Scientist: The target is a DUF5753 domain-containing protein from Nocardiopsis sp. JB363.

Target sequence: MDLLHQERGQAAREVHGAQVWCPHGVPPLLQTADYARCVLRSHALPQDMVEQLVDVRMMRVSQVAAQRHIPARYEAVLTRTGYEHPPAGATNQIMAQQWAQLADLGALAHVRLRVLPAAEHHRGAGGLGGFSLYPDGSACTTGPEGPRPPLEGALVARERFAHLWQLSPPYPG

Starting minibinder: SLKFSLLLNIIYNIIKAYLKGDNEEMNEILKENLKSVPVEDLLEAAKKAKEKGMNIGGHTPEDIKIAIEILEKEKEKEEKEKQ

This is the structural model for those sequences.
Amino acid sequence: MDLLHQERGQAAREVHGAQVWCPHGVPPLLQTADYARCVLRSHALPQDMVEQLVDVRMMRVSQVAAQRHIPARYEAVLTRTGYEHPPAGATNQIMAQQWAQLADLGALAHVRLRVLPAAEHHRGAGGLGGFSLYPDGSACTTGPEGPRPPLEGALVARERFAHLWQLSPPYPG
Amino acid sequence: SLKFSLLLNIIYNIIKAYLKGDNEEMNEILKENLKSVPVEDLLEAAKKAKEKGMNIGGHTPEDIKIAIEILEKEKEKEEKEKQ
């Protein structure tokens, strides 16, 4: 299945680290199972496909937490509007658990989470949405639902991430 | 020591593999995570979640009982290997 192969492919690309700009929600590698299920159900996928994607996504999160390849580092820039917005079907408890996981991941020495201040949102608005950068120099567009078609202009995305990173204070833990 | 929500993610993966009947996957999840996470920490997190009536990714407190039983067996196995 193309979506499942894409999800597994993203896990492989993330083994050595990732830099992620995700303004519209929680990026997949930081999601809880319930949050992931909510975002994936909105795509009108068969239920067994949703569950398989959630399973792979939870292994991606475990990979981030374990730091299996030193010096693998994970950096993400989020927006408050993005990580506070509940996907369809997400309860208050699902959102609270998702926010607690962001705090826990951000406390790991090899995981750094930052939040672009509302005053600086115009600096993120010029793109087509989120993107991910990998140590091998490749990039893709990224959203809470998962990977997108390959990103054109990876050099521009790298400069953009560096700028967003410098503007953004740490995720409030 | 791993934070609570991250311990719950590991517990989720254990329960899911067990319920699918995929013992090889479950054993791999246990092997990989127990290298760096004490089984006691996972047990404490699972018992706390069950006691509070929490769901873990859609798994009920009764499903969490399955993880507790699996982890208690792993703890006994580790204690025997230390003898």

Colleague: All structures here, and all verdicts on whether binding rises, falls or holds, are computed rather than measured.

Scientist: The first mutant combines M26E in the binder's second helix, E40D in its third and I56V in a loop. What do the original residues touch?

Colleague: None has a steady hold on the target. With these edits, predicted binding is much stronger. Glu26 forms a salt bridge with the target's Arg8 and rests against its Val56 and Met59, while the other two stay unengaged. The charge pair is a plausible cause, but no edit is tested alone. This mutant becomes the parent sequence.

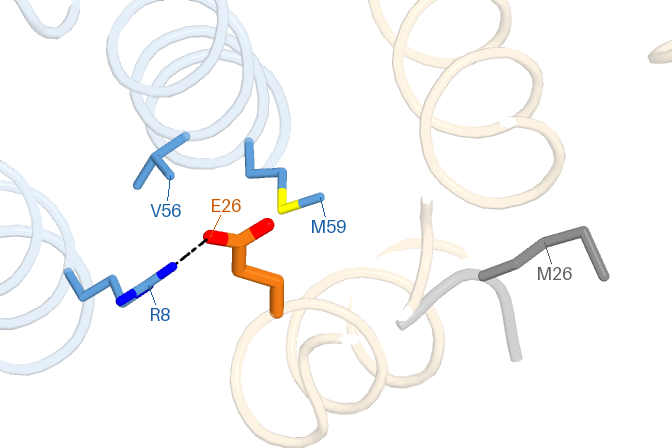
M26E beside target Arg8, Val56 and Met59, with the old binder overlaid on the new pose, the old side chain gray, the new one orange and target residues blue. In every panel, a dashed line is a polar contact in that particular model; the text goes by what most predictions agree on, which may be fewer bonds.

Scientist: What about S1M, at the binder's N-terminus?

Colleague: Ser1 has no lasting target contact. The edit is expected to enhance affinity and is carried forward. Met1 has none either, and although contacts shift elsewhere, they offer no clear explanation.

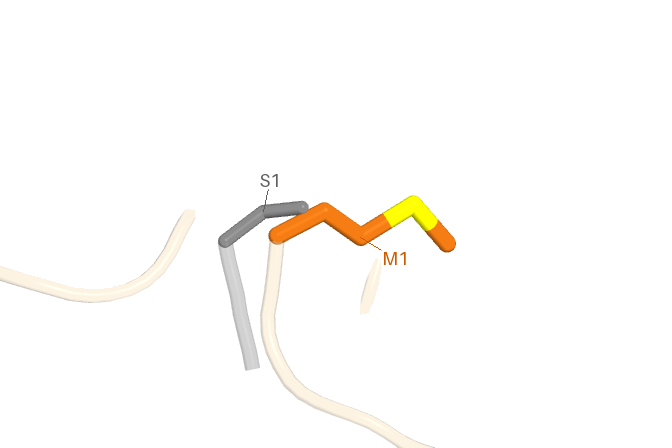
S1M, with no target residue near enough to draw.

Scientist: And G57R, in a binder loop?

Colleague: Gly57 hydrogen-bonds through its backbone to the target's Arg37. The mutant is less likely to bind, by the model, and is dropped. Arg57 lies against target Ala33 and Met58, but the backbone bond is gone. The loop may need glycine's flexibility, or a positive charge may sit poorly near Arg37.

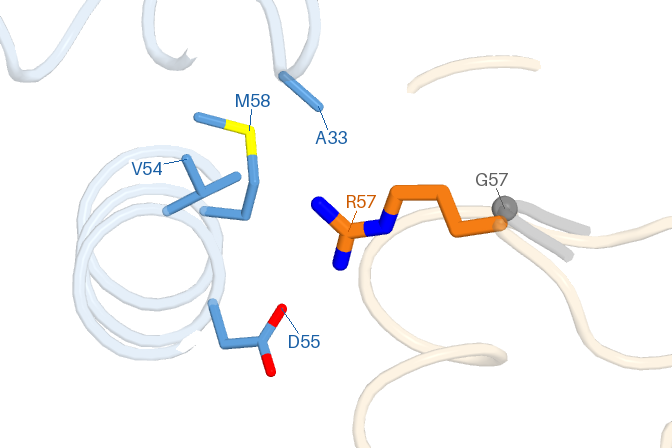
G57R near target Ala33, Val54, Asp55 and Met58, with the old binder overlaid on the new pose.

Scientist: What does Y12L do in the binder's first helix?

Colleague: Tyr12 nestles against target Ala33, Asp55 and Met58, and hydrogen-bonds to Asp55. Predicted binding is far weaker, so tyrosine stays. The mutant cannot be placed reliably on the target. Leucine lacks both the broad ring and the hydroxyl, and this partly polar patch probably rewards that combination.

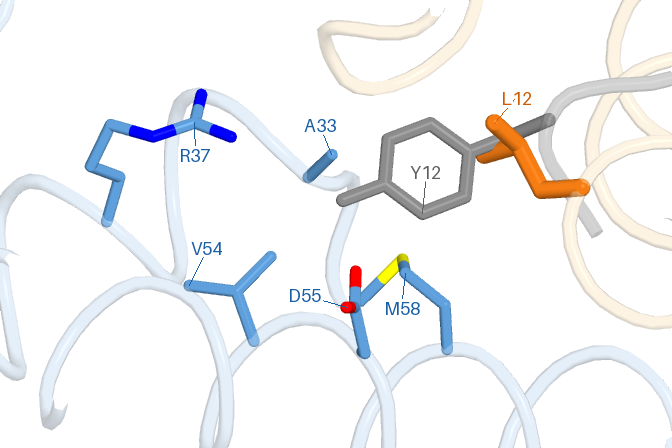
Y12L with target Ala33, Arg37, Val54, Asp55 and Met58.

Scientist: Next door, what about N13Y?

Colleague: Asn13 touches the target's Met58 and Met59 and hydrogen-bonds to the Met58 backbone. The edit is predicted to impair binding severely and is discarded. Tyr13 keeps only Met59, and the binder's Asn9 loses its own bond to that backbone. The ring may be too bulky where the helices meet closely.

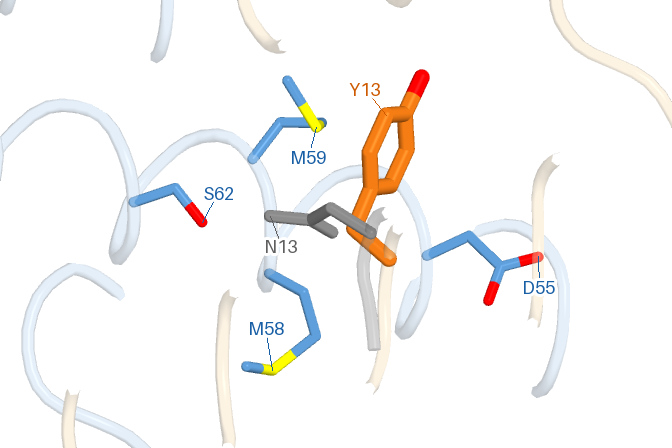
N13Y with target Asp55, Met58, Met59 and Ser62.

Scientist: Suppose the binder takes N9F, K20R and E26Q together?

Colleague: Asn9 bonds to the target's Met58 backbone and touches Val61. Lys20 pairs with target Asp55, while Glu26 pairs with Arg8 and touches Met59. The combination is expected to reduce affinity greatly and is rejected. No dependable pose emerges. Phenylalanine's side chain cannot hydrogen-bond like asparagine's, and glutamine has no charge for Arg8, but the blame cannot be apportioned.

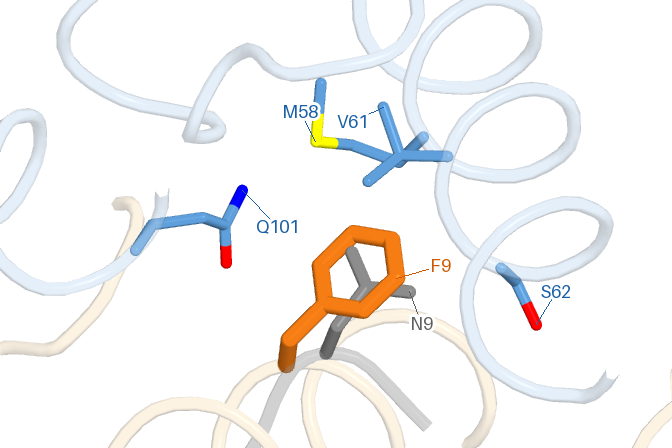
N9F with target Met58, Val61, Ser62 and Gln101.

Scientist: How about K3R, just before the binder's first helix?

Colleague: Lys3 leans on the target's Asp104. Predicted binding is weaker, and the parent sequence stands. Arg3 makes a salt bridge with Asp104 and reaches target Ala107, yet the binder's Ser5 loses its Gln101 contact and its backbone bond to Asp104. Those losses may outweigh the new pair.

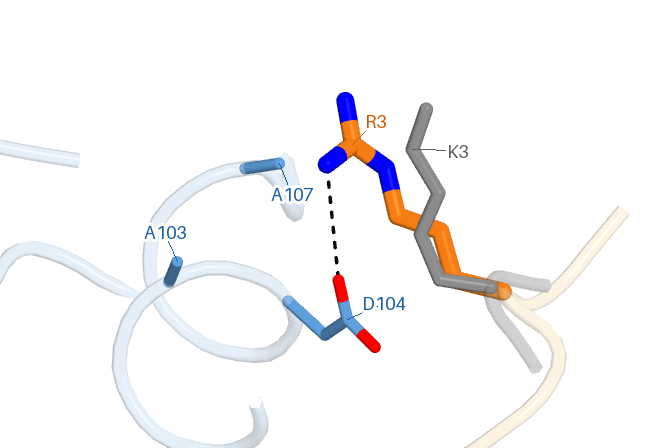
K3R with target Ala103, Asp104 and Ala107.

Scientist: And I29L, in the binder's second helix?

Colleague: Ile29 spans the target's Met59, Gln63 and Arg68. By the model, this mutant is less likely to bind, so it is set aside. Leu29 retains just Met59. The two side chains are equally large, which suggests that isoleucine's branching fits this surface better.

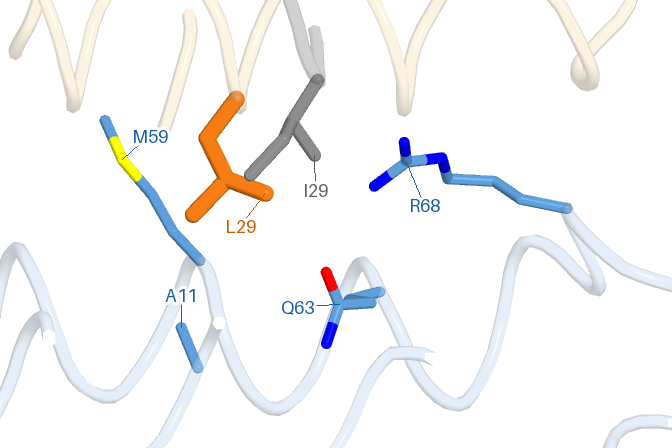
I29L with target Ala11, Met59, Gln63 and Arg68.

Scientist: Back at binder position 3, what does K3N do?

Colleague: It replaces the lysine resting against target Asp104. The edit is predicted to impair binding sharply and is not kept. Asn3 hydrogen-bonds to Asp104, but Ser5 again loses its backbone bond there and its Gln101 contact. A new bond at position 3 may come at Ser5's expense.

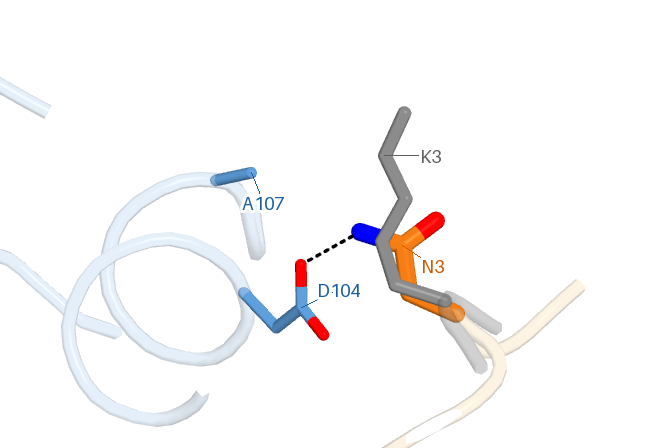
K3N with target Asp104 and Ala107.

Scientist: What happens with N33I, in the binder's second helix?

Colleague: Asn33 hydrogen-bonds to the target's Ser62. Predicted binding is stronger, and the edit joins the parent sequence. Ile33 gives up that bond but settles against Ser62, Gln63 and Ala66. Covering this stretch of target helix with a nonpolar side chain seems worth more than the polar link.

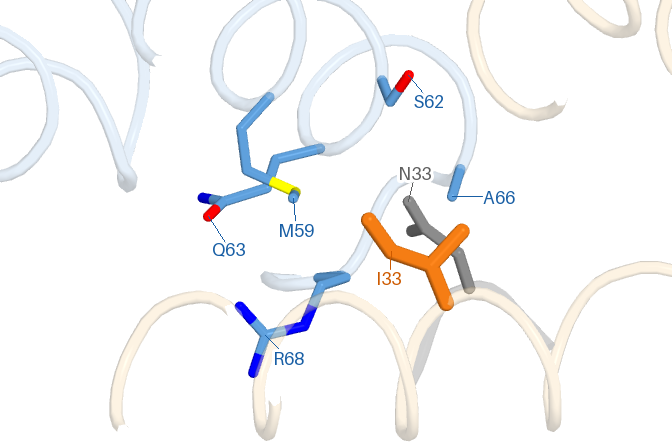
N33I with target Met59, Ser62, Gln63, Ala66 and Arg68.

Scientist: And I10S, in the binder's first helix?

Colleague: Ile10 only grazes the target's Ser62. The mutant is far less likely to bind, by the model, and is dropped. Ser10 makes no steady contact, and the binder's Leu2 and Leu6 both leave target Ala65. So little direct contact hardly explains the drop; isoleucine may support the binder's own fold.

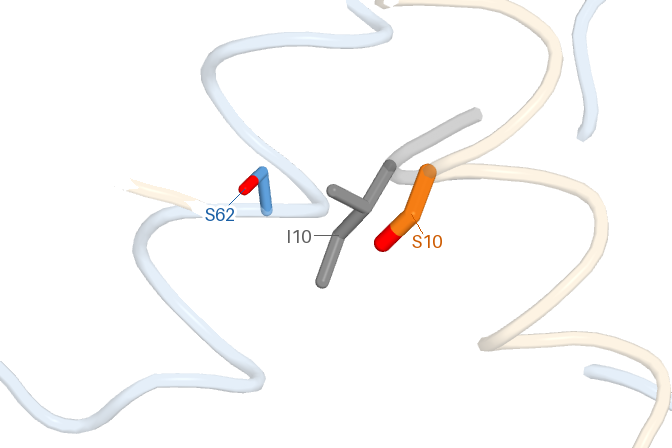
I10S with target Ser62.

Scientist: What about K3E, Y12L and N13S in one binder?

Colleague: Lys3 touches target Asp104. Tyr12 contacts Ala33 and Met58 and bonds to Arg37 and Asp55, while Asn13 touches Met59 and bonds to Ser62. Predicted binding is much weaker, so the parent sequence is unchanged. Glu3 brings negative charge near Asp104, Leu12 disengages, and Ser13 merely brushes Met59. Y12L was very damaging alone and could suffice to explain this.

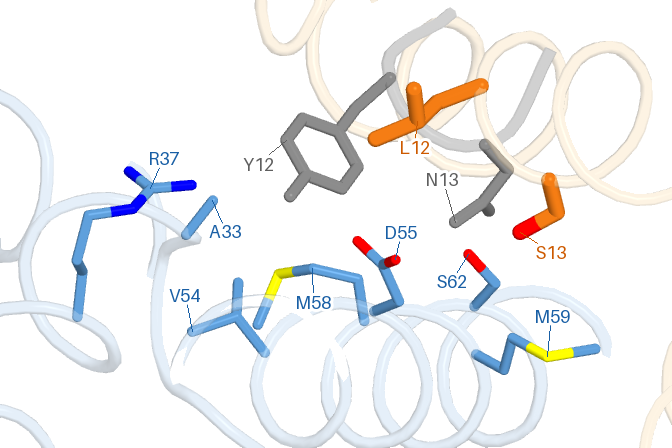
Y12L and N13S with target Ala33, Arg37, Asp55, Met58, Met59 and Ser62.

Scientist: How does L30F fare in the binder's second helix?

Colleague: Leu30 sits against the target's Met59. The edit is expected to reduce affinity substantially and is left out. Phe30 loses that contact, and the binder's Ser5 and Leu2 lose contacts too. Perhaps the larger ring disturbs how the helices fit together.

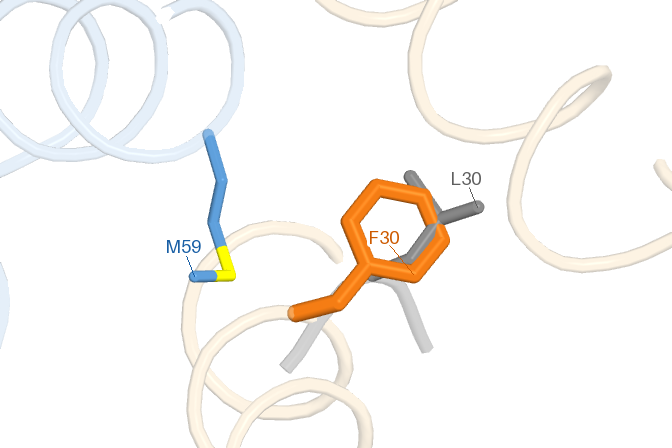
L30F with target Met59.

Scientist: And D22M, in the loop between the binder's first two helices?

Colleague: Asp22 has no stable target partner. This edit is predicted to improve binding and enters the parent sequence. Met22 reaches the target's Met59, with no other contact changes. A flexible, hydrophobic side chain probably helps bury that methionine.

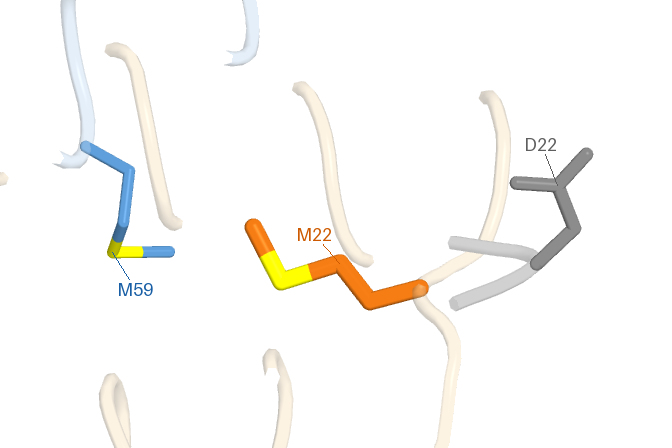
D22M with target Met59.

Scientist: What does K3E do by itself?

Colleague: The binder's Lys3 still lies against target Asp104. Predicted binding is about the same, and the edit is not adopted. Glu3 keeps the contact despite the like charges, and Ser5 keeps its bonds. Although the parent sequence differs from that used for K3R and K3N, this suggests that leaving Ser5 undisturbed matters more than charge here.

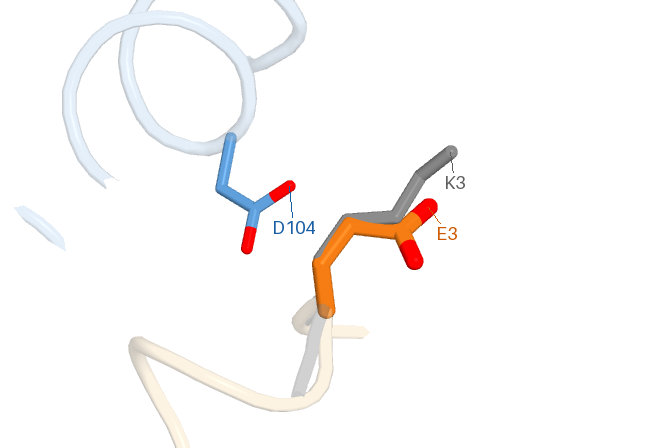
K3E with target Asp104.

Scientist: And V37I, in the loop after the binder's second helix?

Colleague: Val37 makes only glancing contact with the target's Ala66. Affinity is expected to be essentially unchanged, so valine stays. Ile37 has no steady contact, consistent with a position at the interface's edge.

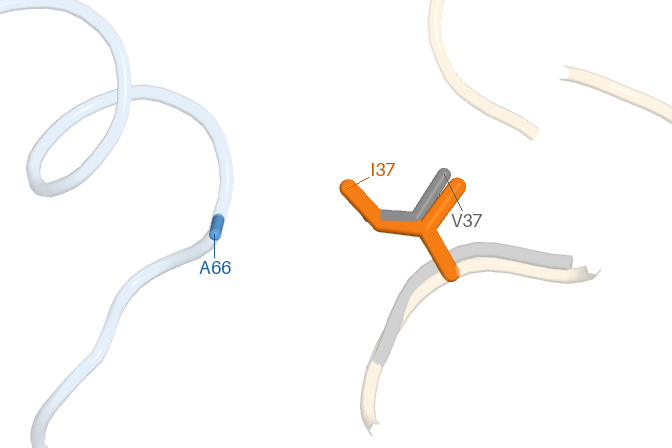
V37I with target Ala66.

Scientist: Which design comes out best overall?

Colleague: The one carrying S1M, D22M, M26E, N33I, E40D and I56V. Its predicted binding is far stronger than the starting design's, and its interface is modelled with confidence.

Final sequence: MLKFSLLLNIIYNIIKAYLKGMNEEENEILKEILKSVPVDDLLEAAKKAKEKGMNVGGHTPEDIKIAIEILEKEKEKEEKEKQ

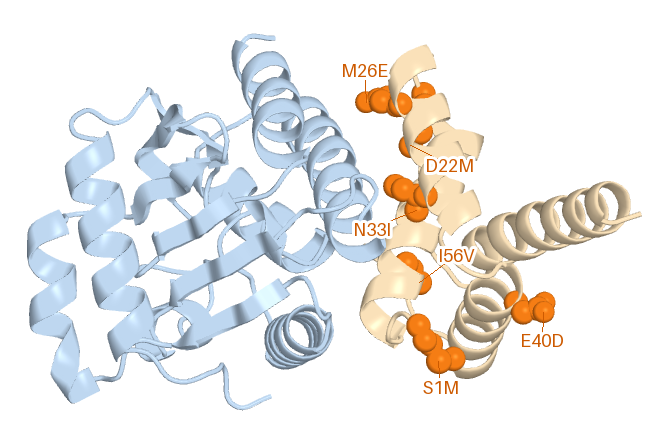
The final complex, with the target pale blue, the binder pale orange and side chains that differ from the start as orange spheres.

Scientist: So what does this target want from a binder?

Colleague: The predictions favor close coverage of the target helix running from Asp55 to Ala66. On the binder's first helix, that means tyrosine at 12, offering a ring and a hydroxyl, and compact hydrogen-bonding asparagines at 9 and 13, though Asn9 is never varied alone. They also favor hydrophobic binder residues, with Met22, Ile29 and Leu30 around target Met59 and Ile33 beside Ala66.

Around this core, the modelled interface pairs binder Glu26 with Arg8 and Lys20 with Asp55, and binder Gly57 bonds to Arg37. At the other end, binder Ser5 bonds to Asp104, while Leu6 lies against the target's Leu105 and Leu108.

The predictions disfavor aromatic rings at binder positions 13 and 30, leucine at 12 or 29, serine at 10 and arginine at 57. They also caution against adding a bond at position 3 that costs Ser5 its grip.